# Designing a nanobody against a Bifidobacterium XRE family transcriptional regulator

Target, an XRE family transcriptional regulator from Bifidobacterium: MTANSTTIAALAVDNLRRQSRASEISQGVIADKLHTARQTINSKFKRGDMKLTEFIRIAQTVGAIPHEILQDAEKRSESADNNPAFAEEQRS

Starting nanobody, numbered sequentially along the chain: QVQLVESGGGLVQAGGSLRLSCAASGSSISSYIMGWYRQAPGKQREVVATSWRDGDTGYADSVKGRFTISRDNDKNTVDLQMNNLKPEDTADYYCRAMRYVGYSSLLNYWGQGTQVTVSS

In silico complex, binder last:
Amino acid sequence: MTANSTTIAALAVDNLRRQSRASEISQGVIADKLHTARQTINSKFKRGDMKLTEFIRIAQTVGAIPHEILQDAEKRSESADNNPAFAEEQRS
Amino acid sequence: QVQLVESGGGLVQAGGSLRLSCAASGSSISSYIMGWYRQAPGKQREVVATSWRDGDTGYADSVKGRFTISRDNDKNTVDLQMNNLKPEDTADYYCRAMRYVGYSSLLNYWGQGTQVTVSS
Repeated sequence: MTANSTTIAALAVDNLRRQSRASEISQGVIADKLHTARQTINSKFKRGDMKLTEFIRIAQTVGAIPHEILQDAEKRSESADNNPAFAEEQRS
Repeated sequence: QVQLVESGGGLVQAGGSLRLSCAASGSSISSYIMGWYRQAPGKQREVVATSWRDGDTGYADSVKGRFTISRDNDKNTVDLQMNNLKPEDTADYYCRAMRYVGYSSLLNYWGQGTQVTVSS
């Protein structure tokens, strides 16, 4: 089964959360820049979905590259669908 | 490569002010997210203030209203003005330059630090 758009979106938001943590710019400082509450940012990460404009703003705030986050999410969704036990036999 | 050198730390009484300066060399800071971080003994390093390339800034709640970060791309410096200092602000302060160059590729440069001690 090919992963649906909800799965790819959740993986992209998870990727963004991971990059946000790796940036060492706290959610409080990010929230301060974006003039929003820390709990608002945290709840969007927990839900695994957000508006595209919000996704792009948060990505830019941590210095990340939005299209690469999506690309990796698509790769992750393909790996999950392709059963890891058979990944070695697939051509890249 | 970016090299970062902090200065301006020292001993100051509670309620006083200090200005930390971070001089960068090797490359322009104009393409980097710049930040000041601090680490008190026995605690984890934490972000204090961040300066984004678009001129926006952001602060930790504990310092908001008291600290001001400023960058000068022409002088290749990032300063931290610290007002109304409290004993809780005692820490080693570090300058940082950071940006992603790919999904999992982070350029990350730190200075050696400057010590700030706030006495009561």

All structures and binding outcomes here are computational predictions, and none has been measured.

## Variant 1

Q: Binder Asp56, in CDR2, forms a salt bridge with target Lys33. Tyr100, in CDR3, hydrogen-bonds to the backbone of target Gln19 and rests against Gly63 and Ala64. What do D56P and Y100W do together?

A: They are predicted to be very harmful, leaving no reliable bound structure, so the starting design remains the incumbent. Proline removes a charge and constrains the backbone, while tryptophan adds bulk, but this pairing cannot separate their effects.

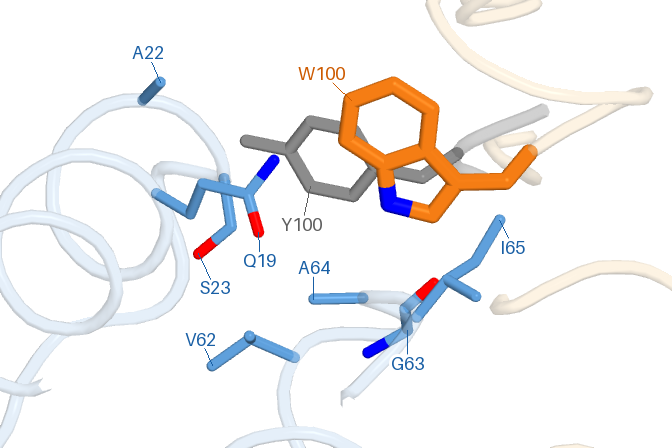
Y100W overlaid on the earlier pose near target Gln19, Gly63 and Ala64, with the old side chain gray, the new one orange and target residues blue. In every panel, a dashed line is a polar contact in that particular model; the text counts only contacts that most of the models share.

## Variant 2

Q: Arg96, in the binder's CDR3, hydrogen-bonds to the backbone of target Ser23. What follows from R96G?

A: Affinity is expected to fall sharply, and the binder cannot be placed with confidence. Glycine gives up the hydrogen bond and may also loosen the base of CDR3.

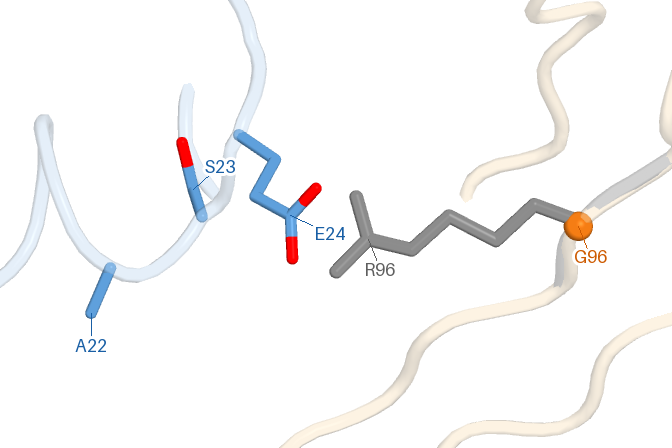
R96G overlaid on the earlier pose, beside target Ala22, Ser23 and Glu24.

## Variant 3

Q: Binder Thr57, in CDR2, only grazes target Asp32 and Lys33. How does T57M fare?

A: It is predicted to be harmless, with no gain to displace the incumbent. Methionine merely brushes Asp32, suggesting a peripheral position. The salt bridge from binder Asp61 to target Arg38 disappears without evident cost.

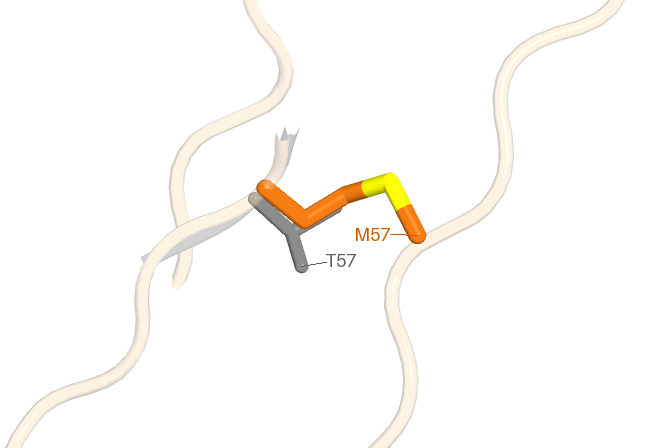
T57M, with no target residue near enough to be drawn.

## Variant 4

Q: Besides Arg96 and its bond to target Ser23, the binder's CDR3 carries Leu106, which lightly touches target Ala22. What happens with R96Y and L106S?

A: The pair is expected to reduce affinity greatly, and no dependable complex emerges. A rigid ring replaces a flexible cation, and a small polar group replaces a hydrophobic one. Either could be responsible.

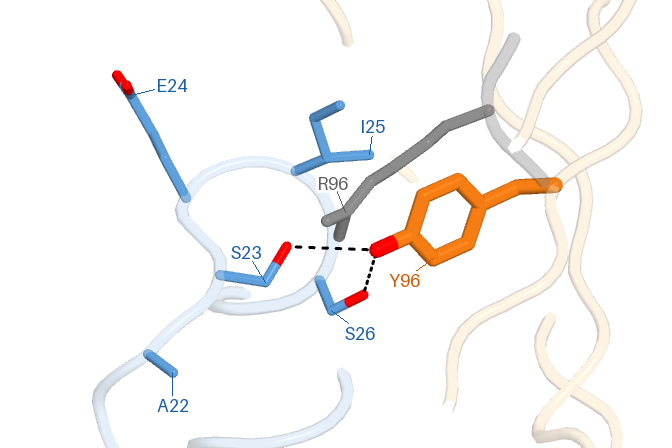
R96Y beside the target stretch from Ala22 to Ser26.

## Variant 5

Q: L106V keeps a hydrophobic binder side chain at the faint contact with target Ala22. What is the effect?

A: This mutation is predicted to be very harmful, and the binding mode becomes uncertain. So slight a contact does not explain the result. Perhaps the shorter, beta-branched valine supports the CDR3 conformation poorly.

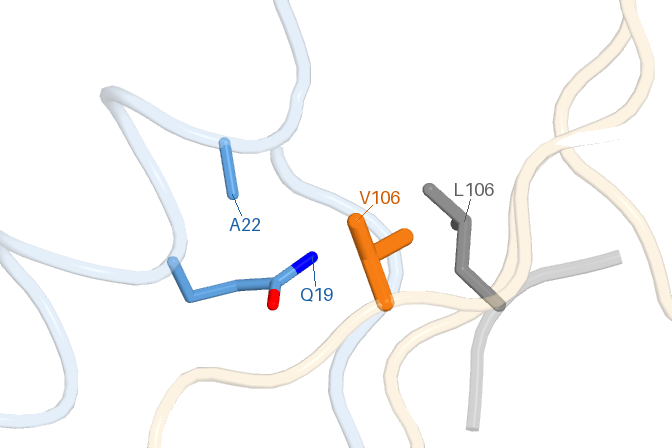
L106V near target Gln19 and Ala22.

## Variant 6

Q: Met98, in the binder's CDR3, lies against target Ser23 and Ile25. What does M98R bring?

A: A large loss of affinity is expected, with no trustworthy placement of the binder. Arginine probably puts a charge where the hydrophobic Ile25 is better served by a nonpolar neighbour.

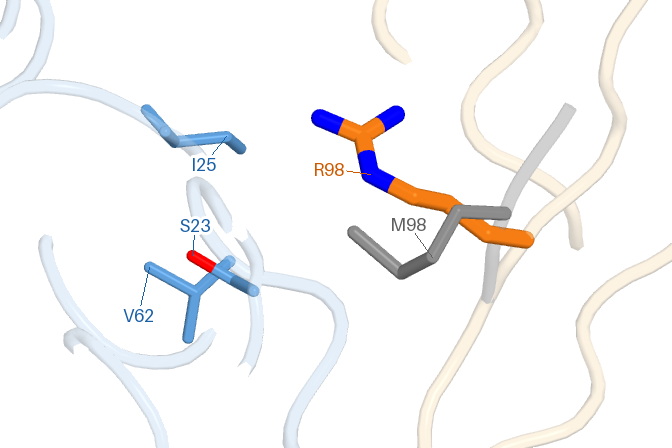
M98R with target Ser23, Ile25 and Val62.

## Variant 7

Q: Binder Tyr103, in CDR3, touches target Asn15, Gln19, Glu68, Ile69 and Asp72. It hydrogen-bonds to Asn15 and, through its backbone, to Gln19 and Glu68. What about Y103N?

A: The mutation is predicted to be harmless, and the incumbent stays. Asparagine keeps only the backbone bond to Glu68, while binder Ser104 gains a hydrogen bond to Gln19. That may compensate, or the ring may contribute less than its broad footprint suggests.

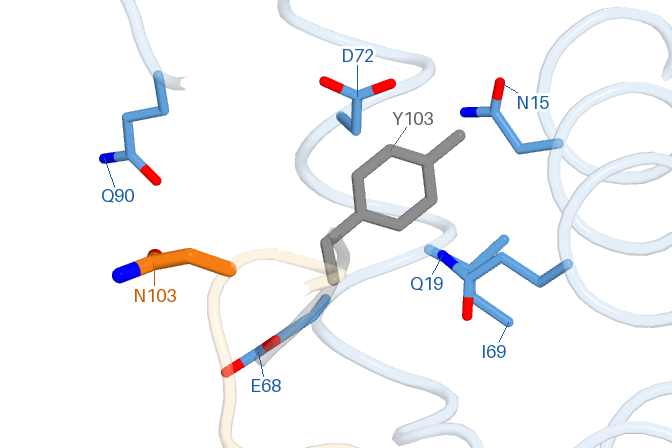
Y103N among target Asn15, Gln19, Glu68, Ile69 and Asp72.

## Variant 8

Q: Binder Tyr100 spans target Gln19, Gly63 and Ala64, bonding to the Gln19 backbone. How does Y100V compare?

A: It is expected to reduce affinity. Valine sits against target Gly63 and Ile65 but no longer reaches Gln19. Hydrogen bonds from binder Tyr59 to target Asp32 and binder Tyr103 to target Asn15 also vanish. A large ring seems better able to bridge the Gln19 helix and the Gly63 loop.

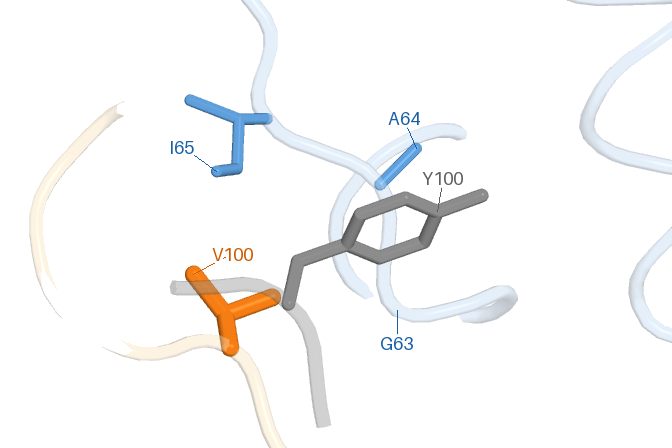
Y100V with the old binder overlaid on the new pose, near target Gly63, Ala64 and Ile65.

## Variant 9

Q: Binder Gly58, in CDR2, skims target Val29 and Asp32, while Arg96 bonds to the target's Ser23 backbone. What comes of G58A with R96P?

A: Together they are predicted to be very harmful, yielding no credible docked structure. Proline could distort the strand entering CDR3, and alanine could crowd the target helix, but neither is isolated here.

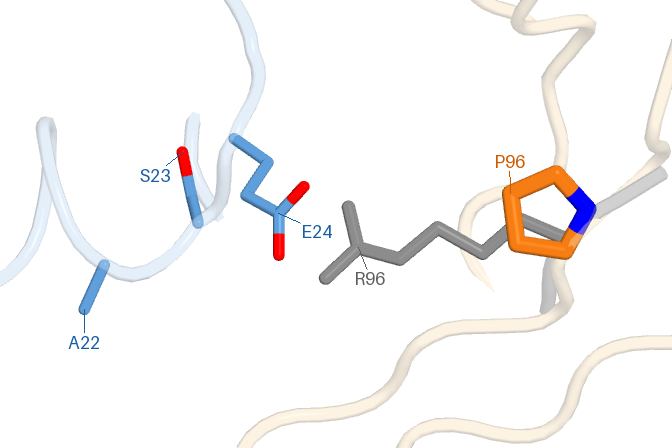
R96P overlaid on the earlier pose, near target Ala22, Ser23 and Glu24.

## Variant 10

Q: Binder Thr50, in CDR2, has marginal contact with target Ile25 and Val29. What if T50R accompanies R96M, which replaces the binder arginine bonded to target Ser23?

A: The combination is predicted to be harmless, and the incumbent holds. Met96 makes no lasting target contact, but Arg50 hydrogen-bonds to the backbone of target Glu24 and leans on Ile25. Binder Ile33 gains target Val62 and Gly63, while binder Arg45 loses its salt bridge to Glu24. The new arginine may substitute for the old one by gripping the same stretch of backbone.

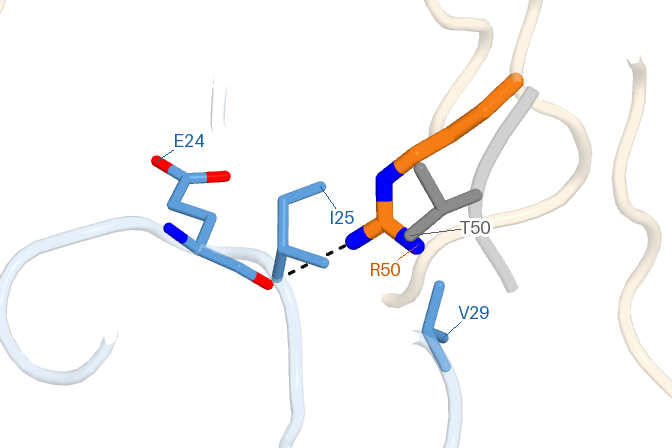
T50R with target Glu24, Ile25 and Val29.

## Variant 11

Q: R96L exchanges the binder's hydrogen-bond donor to target Ser23 for a hydrophobic side chain, with Thr50 unchanged. What is the outcome?

A: Affinity is expected to drop steeply, and the complex is no longer modelled reliably. Only the variant carrying Arg50 has tolerated losing Arg96. This suggests that the target needs an arginine near its Ser23 and Glu24 backbone, although methionine might simply fit position 96 better than the other replacements.

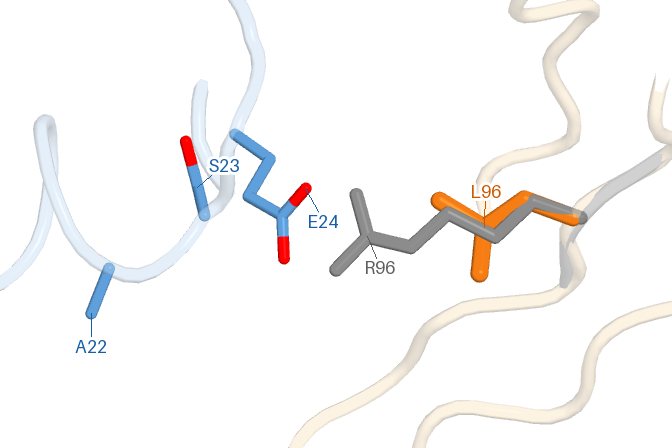
R96L overlaid on the earlier pose, next to target Ala22, Ser23 and Glu24.

## Variant 12

Q: Binder Gly58 sits just within reach of target Val29 and Asp32. What does G58S do?

A: It is predicted to be harmful. Serine hydrogen-bonds to Asp32, and binder Arg53 gains a bond to the target's Gln60 backbone. However, the bonds from binder Tyr59 to Asp32 and binder Trp52 to target Thr61 are lost. Adding a side chain here probably nudges CDR2 out of position, costing more than the new bonds repay.

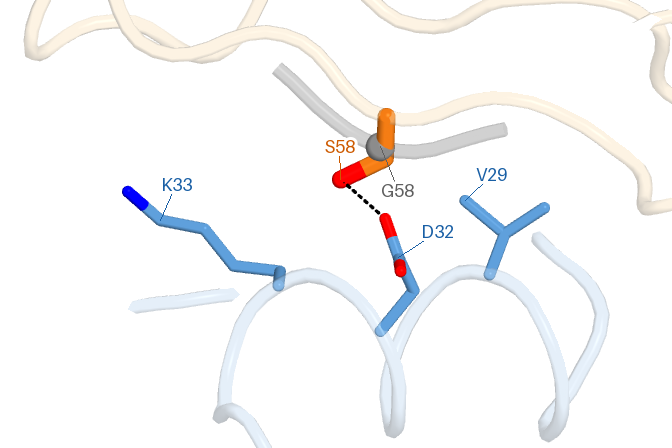
G58S beside target Val29, Asp32 and Lys33.

## Variant 13

Q: Ser104, in the binder's CDR3, makes glancing contact with target Gln19. How does S104R turn out?

A: It is expected to enhance affinity, and this variant becomes the incumbent. Arginine forms a salt bridge with target Asp72, and binder Val47 gains contact with target Ile25. The long, positive side chain probably helps by reaching an acidic patch that serine cannot.

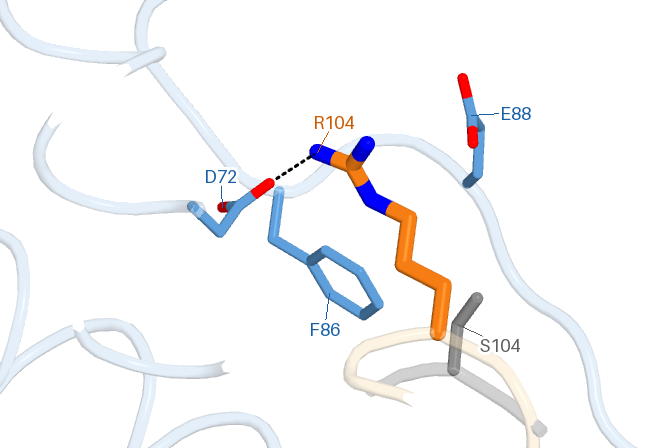
S104R with target Asp72, Phe86 and Glu88.

## Variant 14

Q: With Arg104 in place, binder Leu106 still only brushes target Ala22. What is the effect of L106M?

A: The mutation is predicted to be harmless but is not kept. Methionine grazes target Ala22 and Ser23, while binder Met98 loses target Ile25 and binder Tyr103 loses its backbone bond to target Gln19. Unlike valine, methionine may be long enough to fill leucine's structural role.

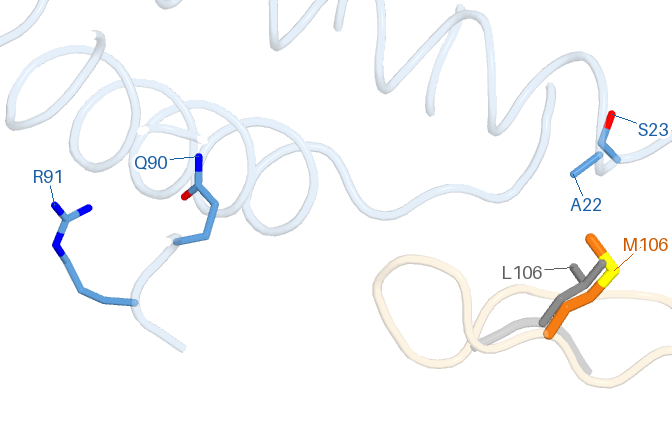
L106M near target Ala22, Ser23, Gln90 and Arg91.

## Variant 15

Q: In the incumbent, CDR2's Trp52 lies against target Lys33 and Thr61 and hydrogen-bonds to the Thr61 backbone. Binder Leu106 skims target Ala22. What do W52F and L106M do together?

A: The pair is predicted to be helpful, and both mutations join Arg104 in the new incumbent. Phe52 gives up the hydrogen bond but nestles among target Ile25, Lys33 and Thr61. Met106 settles against Ala22, and binder Tyr100 gains a bond to the target's Ser23 backbone while losing one to Gly63. Since L106M alone changes little, the gain likely comes from the smaller ring's fit at position 52, alone or in concert with methionine.

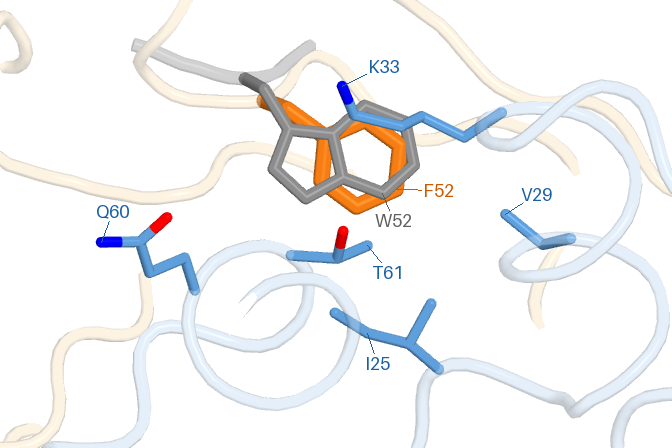
W52F among target Ile25, Val29, Lys33 and Thr61.

## Variant 16

Q: Binder Tyr100 now bonds to the backbone of target Gln19 and Ser23 and contacts Gly63 and Ala64. Gly102, also in CDR3, passes lightly over target Gln19, Ile65 and Glu68. What about Y100W with G102S?

A: Affinity is expected to stay about level, so the incumbent remains. Trp100 extends its contacts to target Ala22 and Phe86 and bonds to the Val62 backbone instead, apparently an even trade. Ser102 stays marginal, and binder Arg99 comes near the like-charged target Arg91.

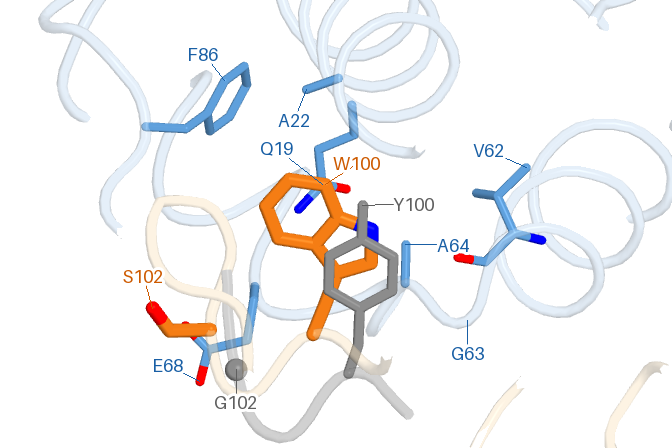
Y100W and G102S near target Gln19, Ala22, Val62, Glu68 and Phe86.

## Variant 17

Q: What does Y100W do alone, replacing the binder tyrosine bonded to target Gln19 and Ser23?

A: It is predicted to be harmless and is not adopted. Tryptophan again covers target Gln19, Ala22, Gly63, Ala64 and Phe86 and bonds to the Val62 backbone. Either large ring seems to suit this site. That casts suspicion on D56P in variant 1, though the background there differs.

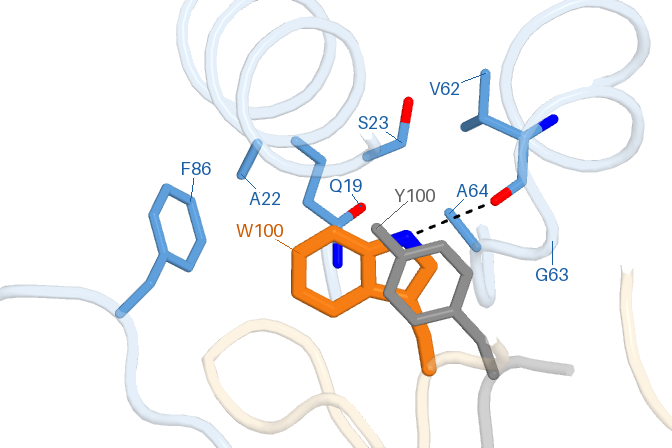
Y100W with target Gln19, Ala22, Ser23, Val62 and Phe86.

## Variant 18

Q: Binder Gly102 hardly meets target Gln19, Ile65 and Glu68. What does G102S do alone?

A: It is expected to reduce affinity severely, leaving the binder's position unresolved. The contacts do not explain why serine is tolerated beside Trp100 but not beside Tyr100. Possibly the loop needs glycine's flexibility when tyrosine anchors it.

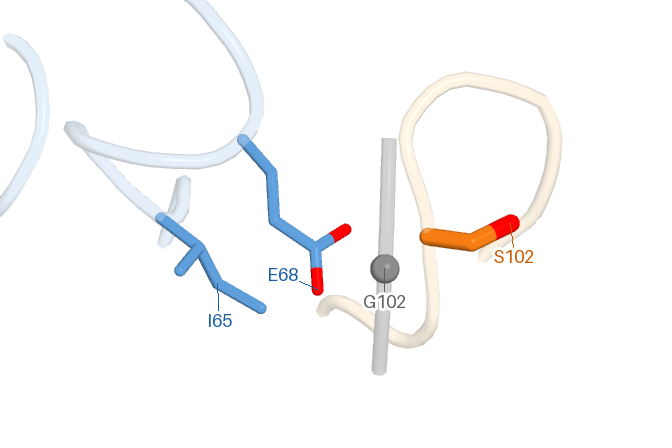
G102S overlaid on the earlier pose, near target Ile65 and Glu68.

## The resulting design

The overall best is variant 15, carrying W52F, S104R and L106M. Its interface is confidently modelled, and it is predicted to bind far better than the starting design.

Final sequence: QVQLVESGGGLVQAGGSLRLSCAASGSSISSYIMGWYRQAPGKQREVVATSFRDGDTGYADSVKGRFTISRDNDKNTVDLQMNNLKPEDTADYYCRAMRYVGYRSMLNYWGQGTQVTVSS

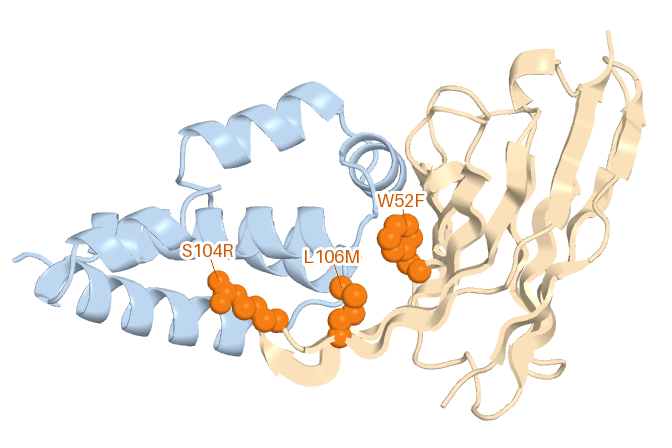
The final complex, with the target pale blue, the binder pale orange and the side chains that differ from the start as orange spheres.

## What this target wants

Around target Ser23, Glu24 and Ile25, the predictions favor hydrogen-bond donors for the backbone and nonpolar neighbours for the isoleucine. Binder Arg96 and framework Tyr37 supply the donors, while Ile33 and Phe52 cover Ile25, with Met98 nearby. A large aromatic residue at binder position 100 is favored for bridging target Gln19 and the Gly63 loop, and leucine or methionine suits position 106.

The modelled interface also pairs opposite charges: binder Asp54 and Asp56 with target Lys33, Lys64 with target Asp32, and Asp61 with target Arg38, though this last pair seems dispensable. Arginine is favored at binder position 104, but its mechanism is uncertain: in the final model it lies near the like-charged target Arg18 and no longer bridges to Asp72. Binder positions 57 and 103 tolerate the replacements tried.

The predictions argue against removing binder Arg96 without a nearby substitute, placing arginine at 98, or shrinking 100 or 106 to valine. They also favor keeping glycine at 58 and, beside Tyr100, at 102, even though both glycines make little contact with the target.